# Mutations at a nanobody interface with UPF0235 protein NE0395

A phenylalanine in a loop near the C-terminus of NE0395, a UPF0235 protein from Betaproteobacteria, sits where all three complementarity-determining regions (CDRs) of a designed nanobody converge. All structures and effects on binding described here come from computation, and none has been measured.

Target sequence: MSWYSFGNDRSLLILKLYVQPGARQTEAVGICGEELKIKLAALPVDGKANRALTEFLAKRFNVPRKNITLKRGEQSRHKVVEVCQSSNGPEVLFSEMRAE

Starting nanobody: EVQLVESGGGLVQPGGSLRLSCAASGRTSNIVLMAWYRQAPGKGRELVAGIMPGDVTFYADSVKGRFTISRDNAKNTLYLQMNSLRPEDTAVYYCVALEYAEVSPDSPGGREVDYWGQGTLVTVSS

Co-folded model of the target and the binder:
Amino acid sequence: MSWYSFGNDRSLLILKLYVQPGARQTEAVGICGEELKIKLAALPVDGKANRALTEFLAKRFNVPRKNITLKRGEQSRHKVVEVCQSSNGPEVLFSEMRAE
Amino acid sequence: EVQLVESGGGLVQPGGSLRLSCAASGRTSNIVLMAWYRQAPGKGRELVAGIMPGDVTFYADSVKGRFTISRDNAKNTLYLQMNSLRPEDTAVYYCVALEYAEVSPDSPGGREVDYWGQGTLVTVSS
């Protein structure tokens, strides 16, 4: 089972994430079942945490924030996020594979 | 815990081809990504190509269309087919594997651990 998949169109990347706010730095920290666990440098309040997550993903995938869609889990640590039109794949979430 | 041994480097003329192999051994069950990096003289290491589960591949722009990454899971072997080689492809090529431990929702998380081979030299020169 995998924390990532593609839609019917390869330009759509679907991520299953477990997000833990309140960290000092935002980073992926391991695989938890079918989810990638991400510690998130944001206060554990819904609006700020969700914005910080989408901002982090937009930077890592080198896309505008509008291309990051939180499809499920707005009020939950278990999130499903869509990344549209990225030339980068899920590998960019590992520290060795940073897009820059 | 994971050992990587590269082979297949050598001297080749521009426009030629080489196939690199990387044999992986040890505890490979937590490897989430395998890749090739290269380091040219006087330069830093750069990503060349990588592969993740489900045959998700990715390539540096400089090698797209010329290089093909693949693997044989039965043999725990990673390959890099390099075609249309250019002098700027001259480098030591490294096989890299990334490990993540499986974690629980309550744990503080694991570390990303990377394993590197010793490298194999590719020289493209007339």
């Amino acid at each position: 089972m995998s924390w990532y998949s593609f839609g019917n169109d390869r330009s759509l990347l679907i991520l299953k994430l477990y997000v833990q706010p309140g960290a000092r730095q935002t980073e992926a920290v391991g695989i938890c079942g079918e989810e990638l666990k991400i510690k998130l440098a944001a206060l554990p309040v819904d609006g700020k945490a969700n914005r910080a997550l989408t901002e982090f993903l937009a930077k890592r995938f080198n896309v505008p924030r509008k291309n990051i869609t939180l499809k499920r889990g707005e009020q939950s640590r278990h999130k499903v996020v869509e990344v549209c039109q990225s030339s980068n794949g899920p590998e960019v979430l590992f520290s060795e594979m940073r897009a820059e | 815990e994971v050992q990587l041994v590269e082979s297949g480097g050598g001297l080749v003329q521009p426009g030629g081809s080489l196939r690199l192999s990387c044999a992986a051994s040890g505890r490979t069950s937590n490897i989430v990504l395998m890749a090739w990096y290269r380091q040219a003289p006087g330069k830093g290491r750069e990503l060349v190509a990588g592969i993740m589960p489900g045959d998700v591949t990715f390539y540096a722009d400089s090698v797209k269309g010329r290089f093909t990454i693949s693997r044989d899971n039965a043999k725990n072997t990673l390959y890099l087919q390099m075609n249309s080689l250019r002098p700027e492809d001259t480098a030591v090529y490294y096989c890299v594997a990334l490990e993540y431990a499986e974690v629980s929702p309550d744990s503080p998380g694991g570390r990303e651990v990377d394993y590197w081979g010793q490298g194999t030299l590719v020289t493209v020169s007339s």

Residues are numbered sequentially along each chain, not by an antibody scheme. The phenylalanine is target Phe94, followed in its loop by Ser95, Glu96 and Met97. The nanobody's long CDR3 also runs along the target strand from Ala28 to Cys32 and reaches target Lys37 and Lys39. Every mutation is in the nanobody, and each step is made on, and compared with, the best design so far.

## Step 1: G109L

Gly109 in CDR3 only grazes target Val29. With leucine here, predicted affinity falls, and the starting design is retained. The variant cannot be placed reliably on the target, but the loop may need a backbone conformation that glycine adopts more easily.

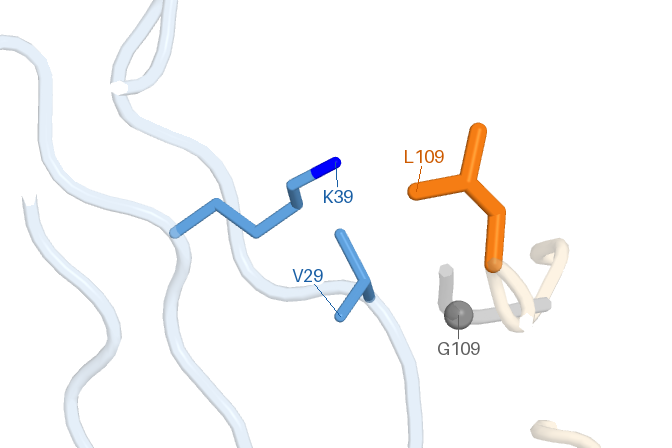
G109L beside target Val29 and Lys39, with the old side chain in gray, the new one in orange and target residues in blue. Each close-up shows one of several predicted models, with close polar atoms joined by dashes; the text goes by what most predictions agree on, which may be fewer bonds.

## Step 2: L33Y and S107R

Leu33 in CDR1 rests against target Phe94 and Met97, while the backbone of Ser107 in CDR3 hydrogen-bonds to target Lys37. The pair is predicted to be severely damaging and is dropped. No dependable binding geometry emerges. Tyrosine could crowd the hydrophobic patch or arginine could repel the lysine, and this step cannot separate the two.

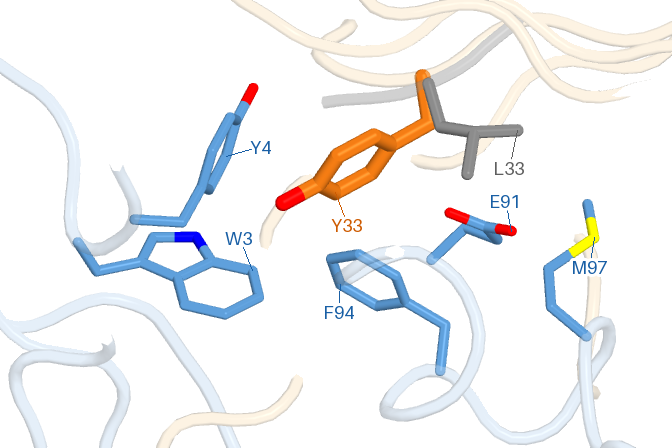
L33Y, overlaid on the earlier design's pose, with target Trp3, Tyr4, Glu91, Phe94 and Met97.

## Step 3: P105L and P108W

In CDR3, Pro105 touches target Tyr18 and Cys32, and its backbone bonds to Lys37. The backbone of Pro108 bonds to target Lys39. Replacing both is predicted to be tolerated, but without a gain the prolines stay. Leu105 keeps the nonpolar contacts, and Trp108 reaches target Gln20, Ala23 and Lys39. The added surface may offset the loss of both lysine hydrogen bonds and some neighbouring contacts.

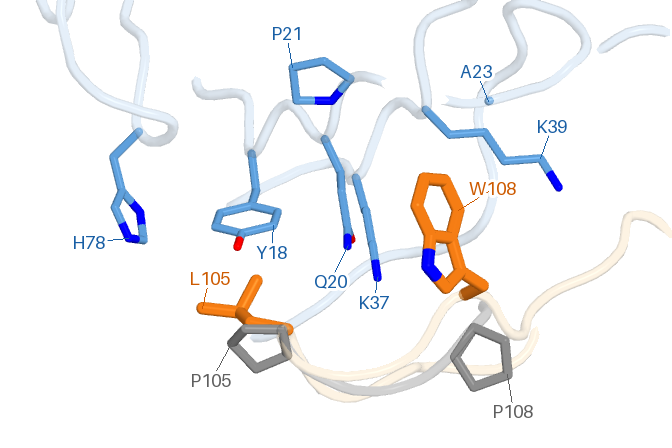
P105L and P108W among target residues including Tyr18, Gln20, Ala23, Lys37 and Lys39.

## Step 4: A101P

Ala101 in CDR3 makes only glancing contact with target Gly30 and Ile31. Predicted affinity rises with proline, and A101P is carried forward. Pro101 lies against Gly30 and forms a main-chain hydrogen bond with Ile31, while nanobody Tyr100 gains contact with target Leu36 and a bond to the Val29 backbone. Proline restricts backbone rotation and probably holds this segment in a shape that suits the strand.

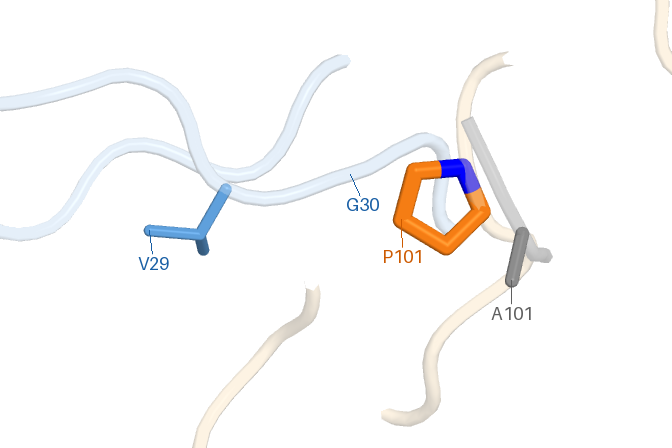
A101P next to target Val29 and Gly30.

## Step 5: P53V and F58K

In CDR2, the Pro53 backbone hydrogen-bonds to target Tyr4, and Phe58 leans on target Glu91. A large predicted loss follows, and neither mutation is kept. The modelled complex is too uncertain to show new contacts. Lysine might in principle pair with Glu91, but losing the aromatic ring, the rigid proline or both apparently matters more.

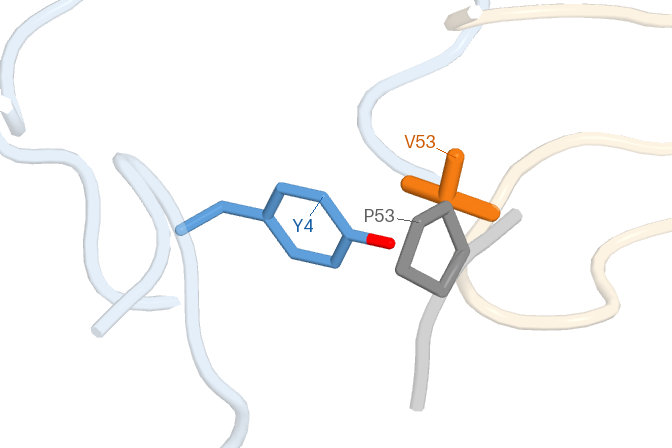
P53V beside target Tyr4.

## Step 6: F58H

Phe58, which contacts target Glu91, now changes alone. Predicted affinity falls sharply, so phenylalanine remains. There is again no trustworthy pose. Because histidine is also a flat ring, the result suggests that the position needs the size and hydrophobicity of phenylalanine, which would fit the preceding step as well.

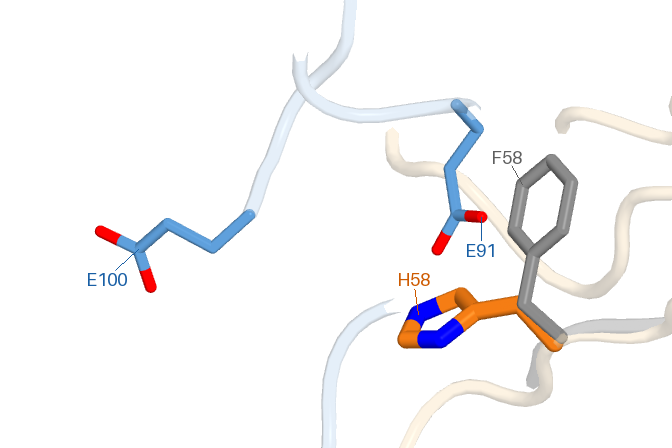
F58H, superimposed on the earlier design's pose, with target Glu91 and Glu100.

## Step 7: D114K

Asp114, near the end of CDR3, has no stable target contact in the best design so far, although it lies near target Glu96 in the starting complex. Lysine is predicted to be advantageous and joins A101P. It forms a salt bridge with Glu96, lies against that residue and hydrogen-bonds to its backbone. Nanobody Leu98 and Glu112 also gain contact with this loop. Exchanging a like charge for a complementary one is the likely benefit.

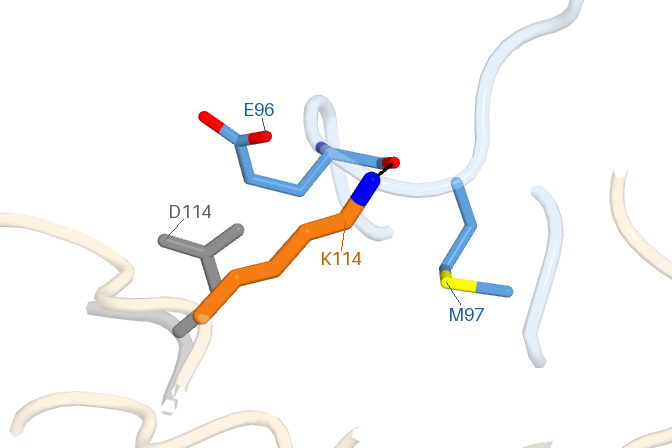
D114K with target Glu96 and Met97.

## Step 8: S107E and E112M

Ser107 bonds through its backbone to target Lys37. Glu112 in CDR3 lies along target Phe94 to Glu96, hydrogen-bonding to the Ser95 side chain and the backbones of Ser95 and Glu96. Together the mutations bring a predicted loss and are set aside. Glu107 keeps the backbone bond, but Met112 retains only packing against Phe94 and Glu96, and the salt bridge from nanobody Lys114 disappears. The missing polar contacts are a plausible cause, though the pair isolates neither mutation.

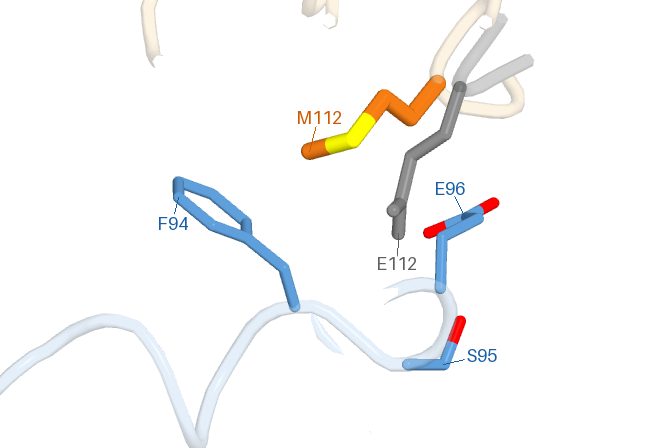
E112M with target Phe94, Ser95 and Glu96.

## Step 9: V103D

Val103 in CDR3 nestles among target Gly30, Cys32 and Lys37 and pairs its backbone with Ile31. Aspartate is predicted to be highly damaging and is rejected. It merely brushes Ile31 and Cys32, and the backbone pairing is gone. Despite the nearby lysine, this niche probably cannot repay the cost of stripping water from a carboxylate.

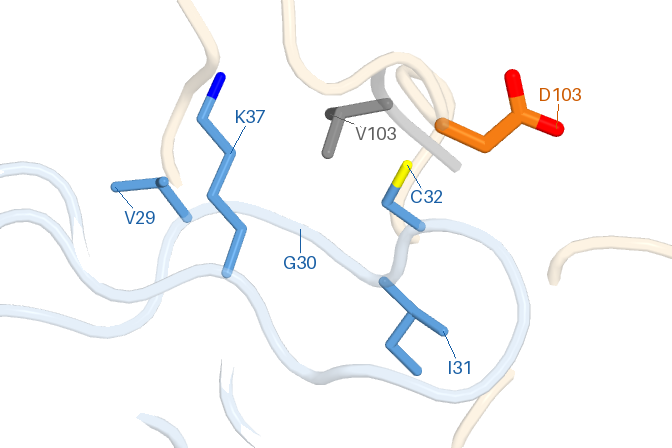
V103D beside target Val29 to Cys32 and Lys37.

## Step 10: L98F and K114Y

Leu98 in CDR3 contacts target Phe94, Glu96 and Met97, and Lys114 holds the salt bridge to Glu96. With aromatic residues at both positions, predicted affinity falls steeply, and the variant is discarded. Phe98 loses contact with Phe94, while Tyr114 touches Glu96 without a salt bridge or hydrogen bond. Poorer fit and lost charge pairing may both contribute.

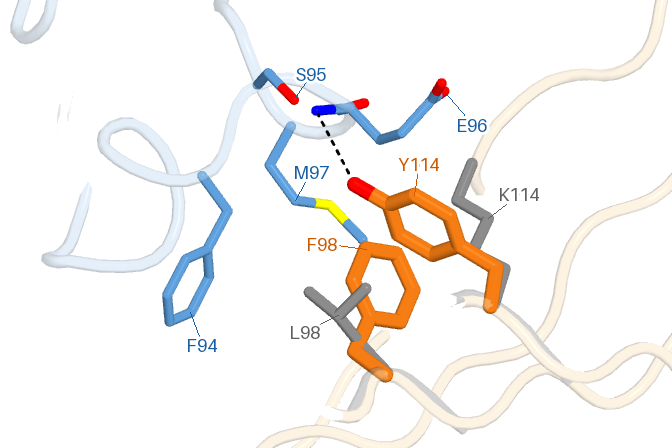
L98F and K114Y against target Phe94 to Met97.

## Step 11: Y100V and S107F

Tyr100 in CDR3 covers target Ala28 to Ile31, Leu36 and Phe94 and hydrogen-bonds to the Ala28 backbone. Ser107 makes its backbone bond to target Lys37. Predicted affinity is essentially unchanged, and the best design so far stands. Val100 touches just Gly30 and Phe94, and Phe107 finds no lasting partner. Unless the mutations offset each other, the tyrosine's reach and hydroxyl seem to add little.

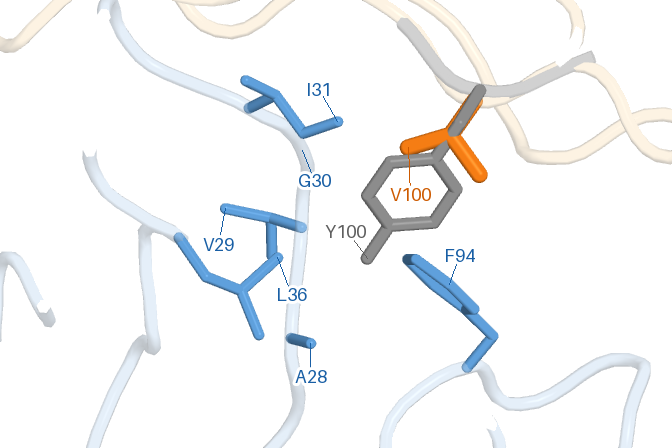
Y100V with target Ala28 to Ile31, Leu36 and Phe94.

## Step 12: L33G

Leu33 sits against target Phe94 and Met97. Removing its side chain causes a large predicted loss, so leucine is retained. Gly33 scarcely reaches Met97, and nanobody framework residue Leu47 loses its contact with that methionine. Glycine probably leaves a gap in the hydrophobic cluster, which the contacts gained elsewhere do not make up for.

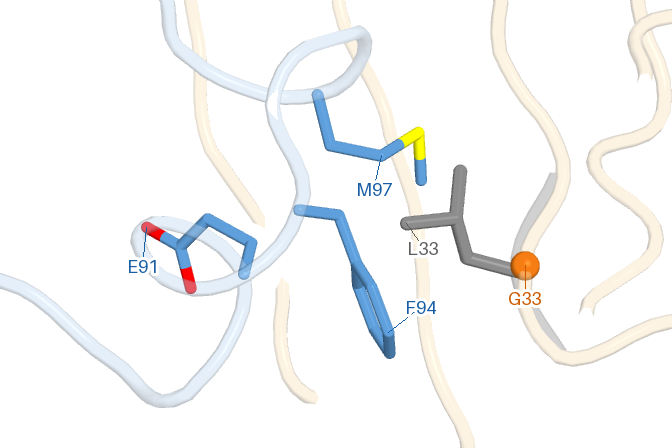
L33G near target Glu91, Phe94 and Met97.

## Step 13: E112M

Glu112, hydrogen-bonded to target Ser95 and Glu96, is now replaced on its own. The mutation is predicted to be damaging and is not adopted. As in step 8, methionine touches Phe94 and Glu96 but makes no hydrogen bonds, and the Lys114 salt bridge is lost. E112M could therefore account for that earlier result, probably because glutamate's polar contacts help position the target loop.

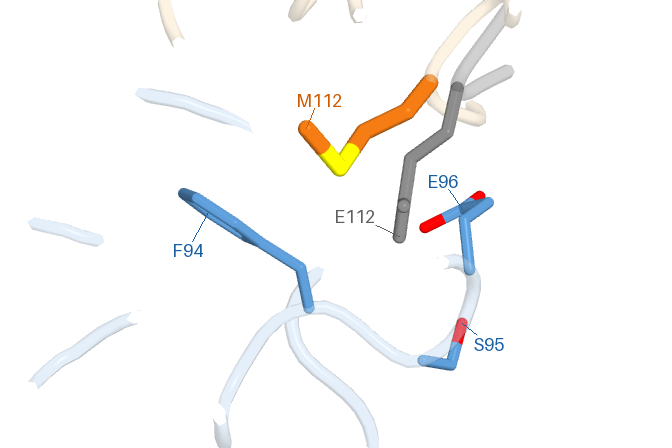
E112M alongside target Phe94, Ser95 and Glu96.

## Step 14: Y100L and S104M

Tyr100 spans target Ala28 to Ile31, Leu36 and Phe94, and the backbone of Ser104 in CDR3 bonds to target Lys37. The pair yields a predicted gain, and both mutations are carried forward. Leu100 contacts target Val29, Gly30, Ile31 and Phe94, Met104 only skims Cys32 and Lys37, and nanobody Met52 gains contact with target Trp3. Leucine may fit well between strand and loop, but the contacts do not clearly explain the gain, and neither mutation can be credited alone.

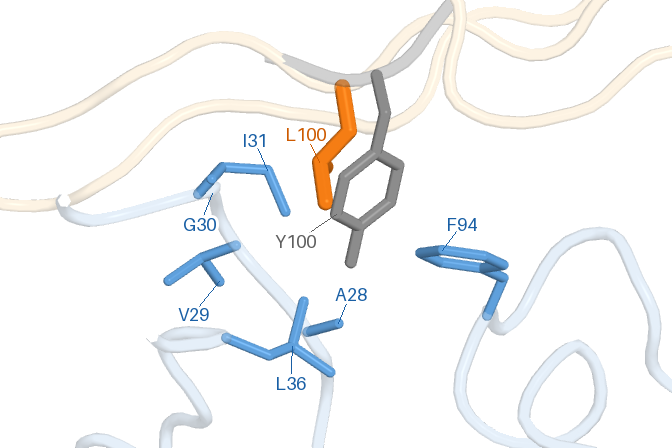
Y100L among target Ala28 to Ile31, Leu36 and Phe94.

## Step 15: V103W

Val103 now contacts target Gly30 and Lys37 and remains paired with the Ile31 backbone. Predicted affinity falls markedly with tryptophan, and valine stays. Trp103 keeps the same contacts, but nanobody Pro101 loses its bond to Ile31 and Met52 parts from target Trp3. The bulky ring may displace the neighbouring backbone. Taken with V103D, this suggests a need for a small, nonpolar side chain.

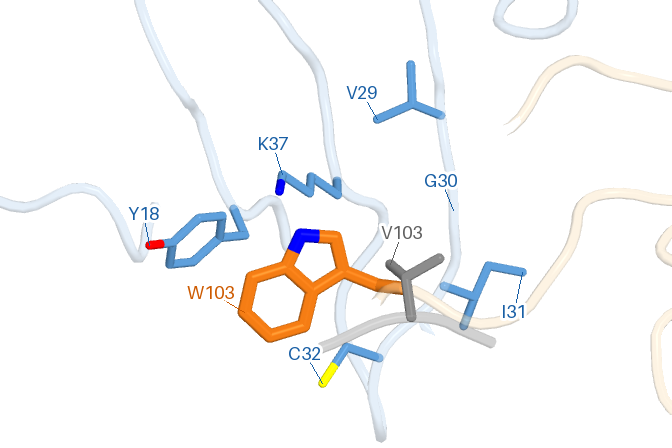
V103W with target Tyr18, Val29 to Cys32 and Lys37.

## Step 16: V32G and S107R

Val32 in CDR1 touches target Phe94, and the Ser107 backbone bonds to target Lys37. These mutations are predicted to be tolerated, with no advantage, and are not retained. Gly32 hardly meets Phe94, while Arg107 keeps the backbone bond, which needs no particular side chain. Tolerance of arginine here points to L33Y as the likelier source of the loss in step 2.

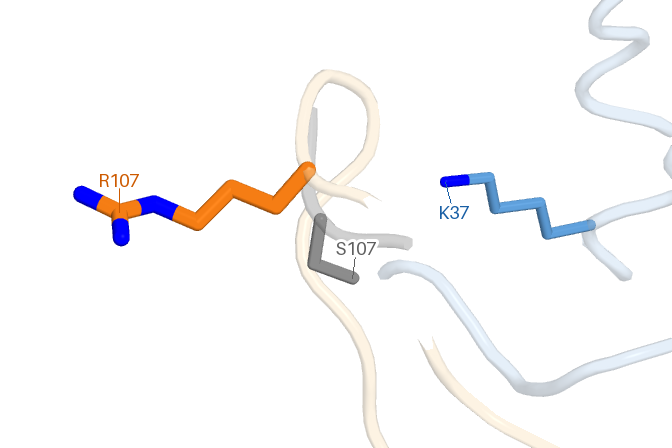
S107R beside target Lys37.

## The design with Y100L, A101P, S104M and D114K

The best design overall carries these four CDR3 mutations. Its predicted affinity is far above that of the starting nanobody, and its interface is modelled with confidence.

Final nanobody: EVQLVESGGGLVQPGGSLRLSCAASGRTSNIVLMAWYRQAPGKGRELVAGIMPGDVTFYADSVKGRFTISRDNAKNTLYLQMNSLRPEDTAVYYCVALELPEVMPDSPGGREVKYWGQGTLVTVSS

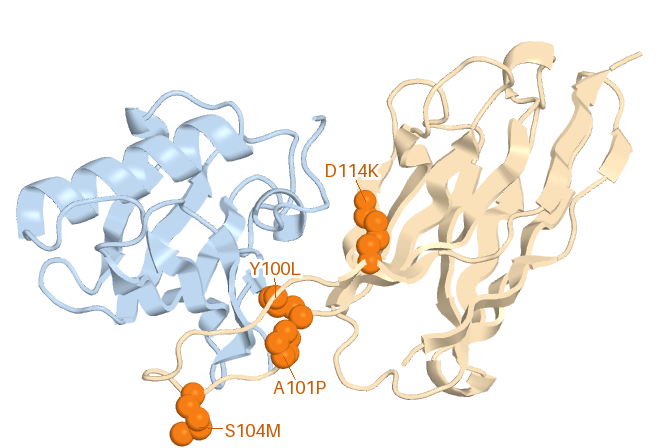
The final complex, with the target in pale blue, the nanobody in pale orange and side chains that differ from the start as orange spheres.

## What this target wants from a binder

The predictions favour closely fitted hydrophobic side chains around target Glu91, Phe94 and Met97, especially leucine at nanobody position 33 and phenylalanine at 58. Met52 and Leu98 also line this patch, though neither is varied alone. At target Ser95 and Glu96, they favour a hydrogen-bonding glutamate at 112 and a positively charged lysine at 114.

Along the target strand, the preference is for backbone pairing with Ile31, supported by proline at 101 and a compact valine at 103. Leucine at 100 and methionine at 104 are favoured as a pair, and glycine is preferred to leucine at 109. Nanobody positions 32, 105, 107 and 108 appear permissive in the combinations that leave predicted affinity unchanged.

The predictions argue against negative charge or bulk at 103, a cavity or probably a large ring at 33, a polar residue at 58, and trading the polar contacts of 112 and 114 for packing alone.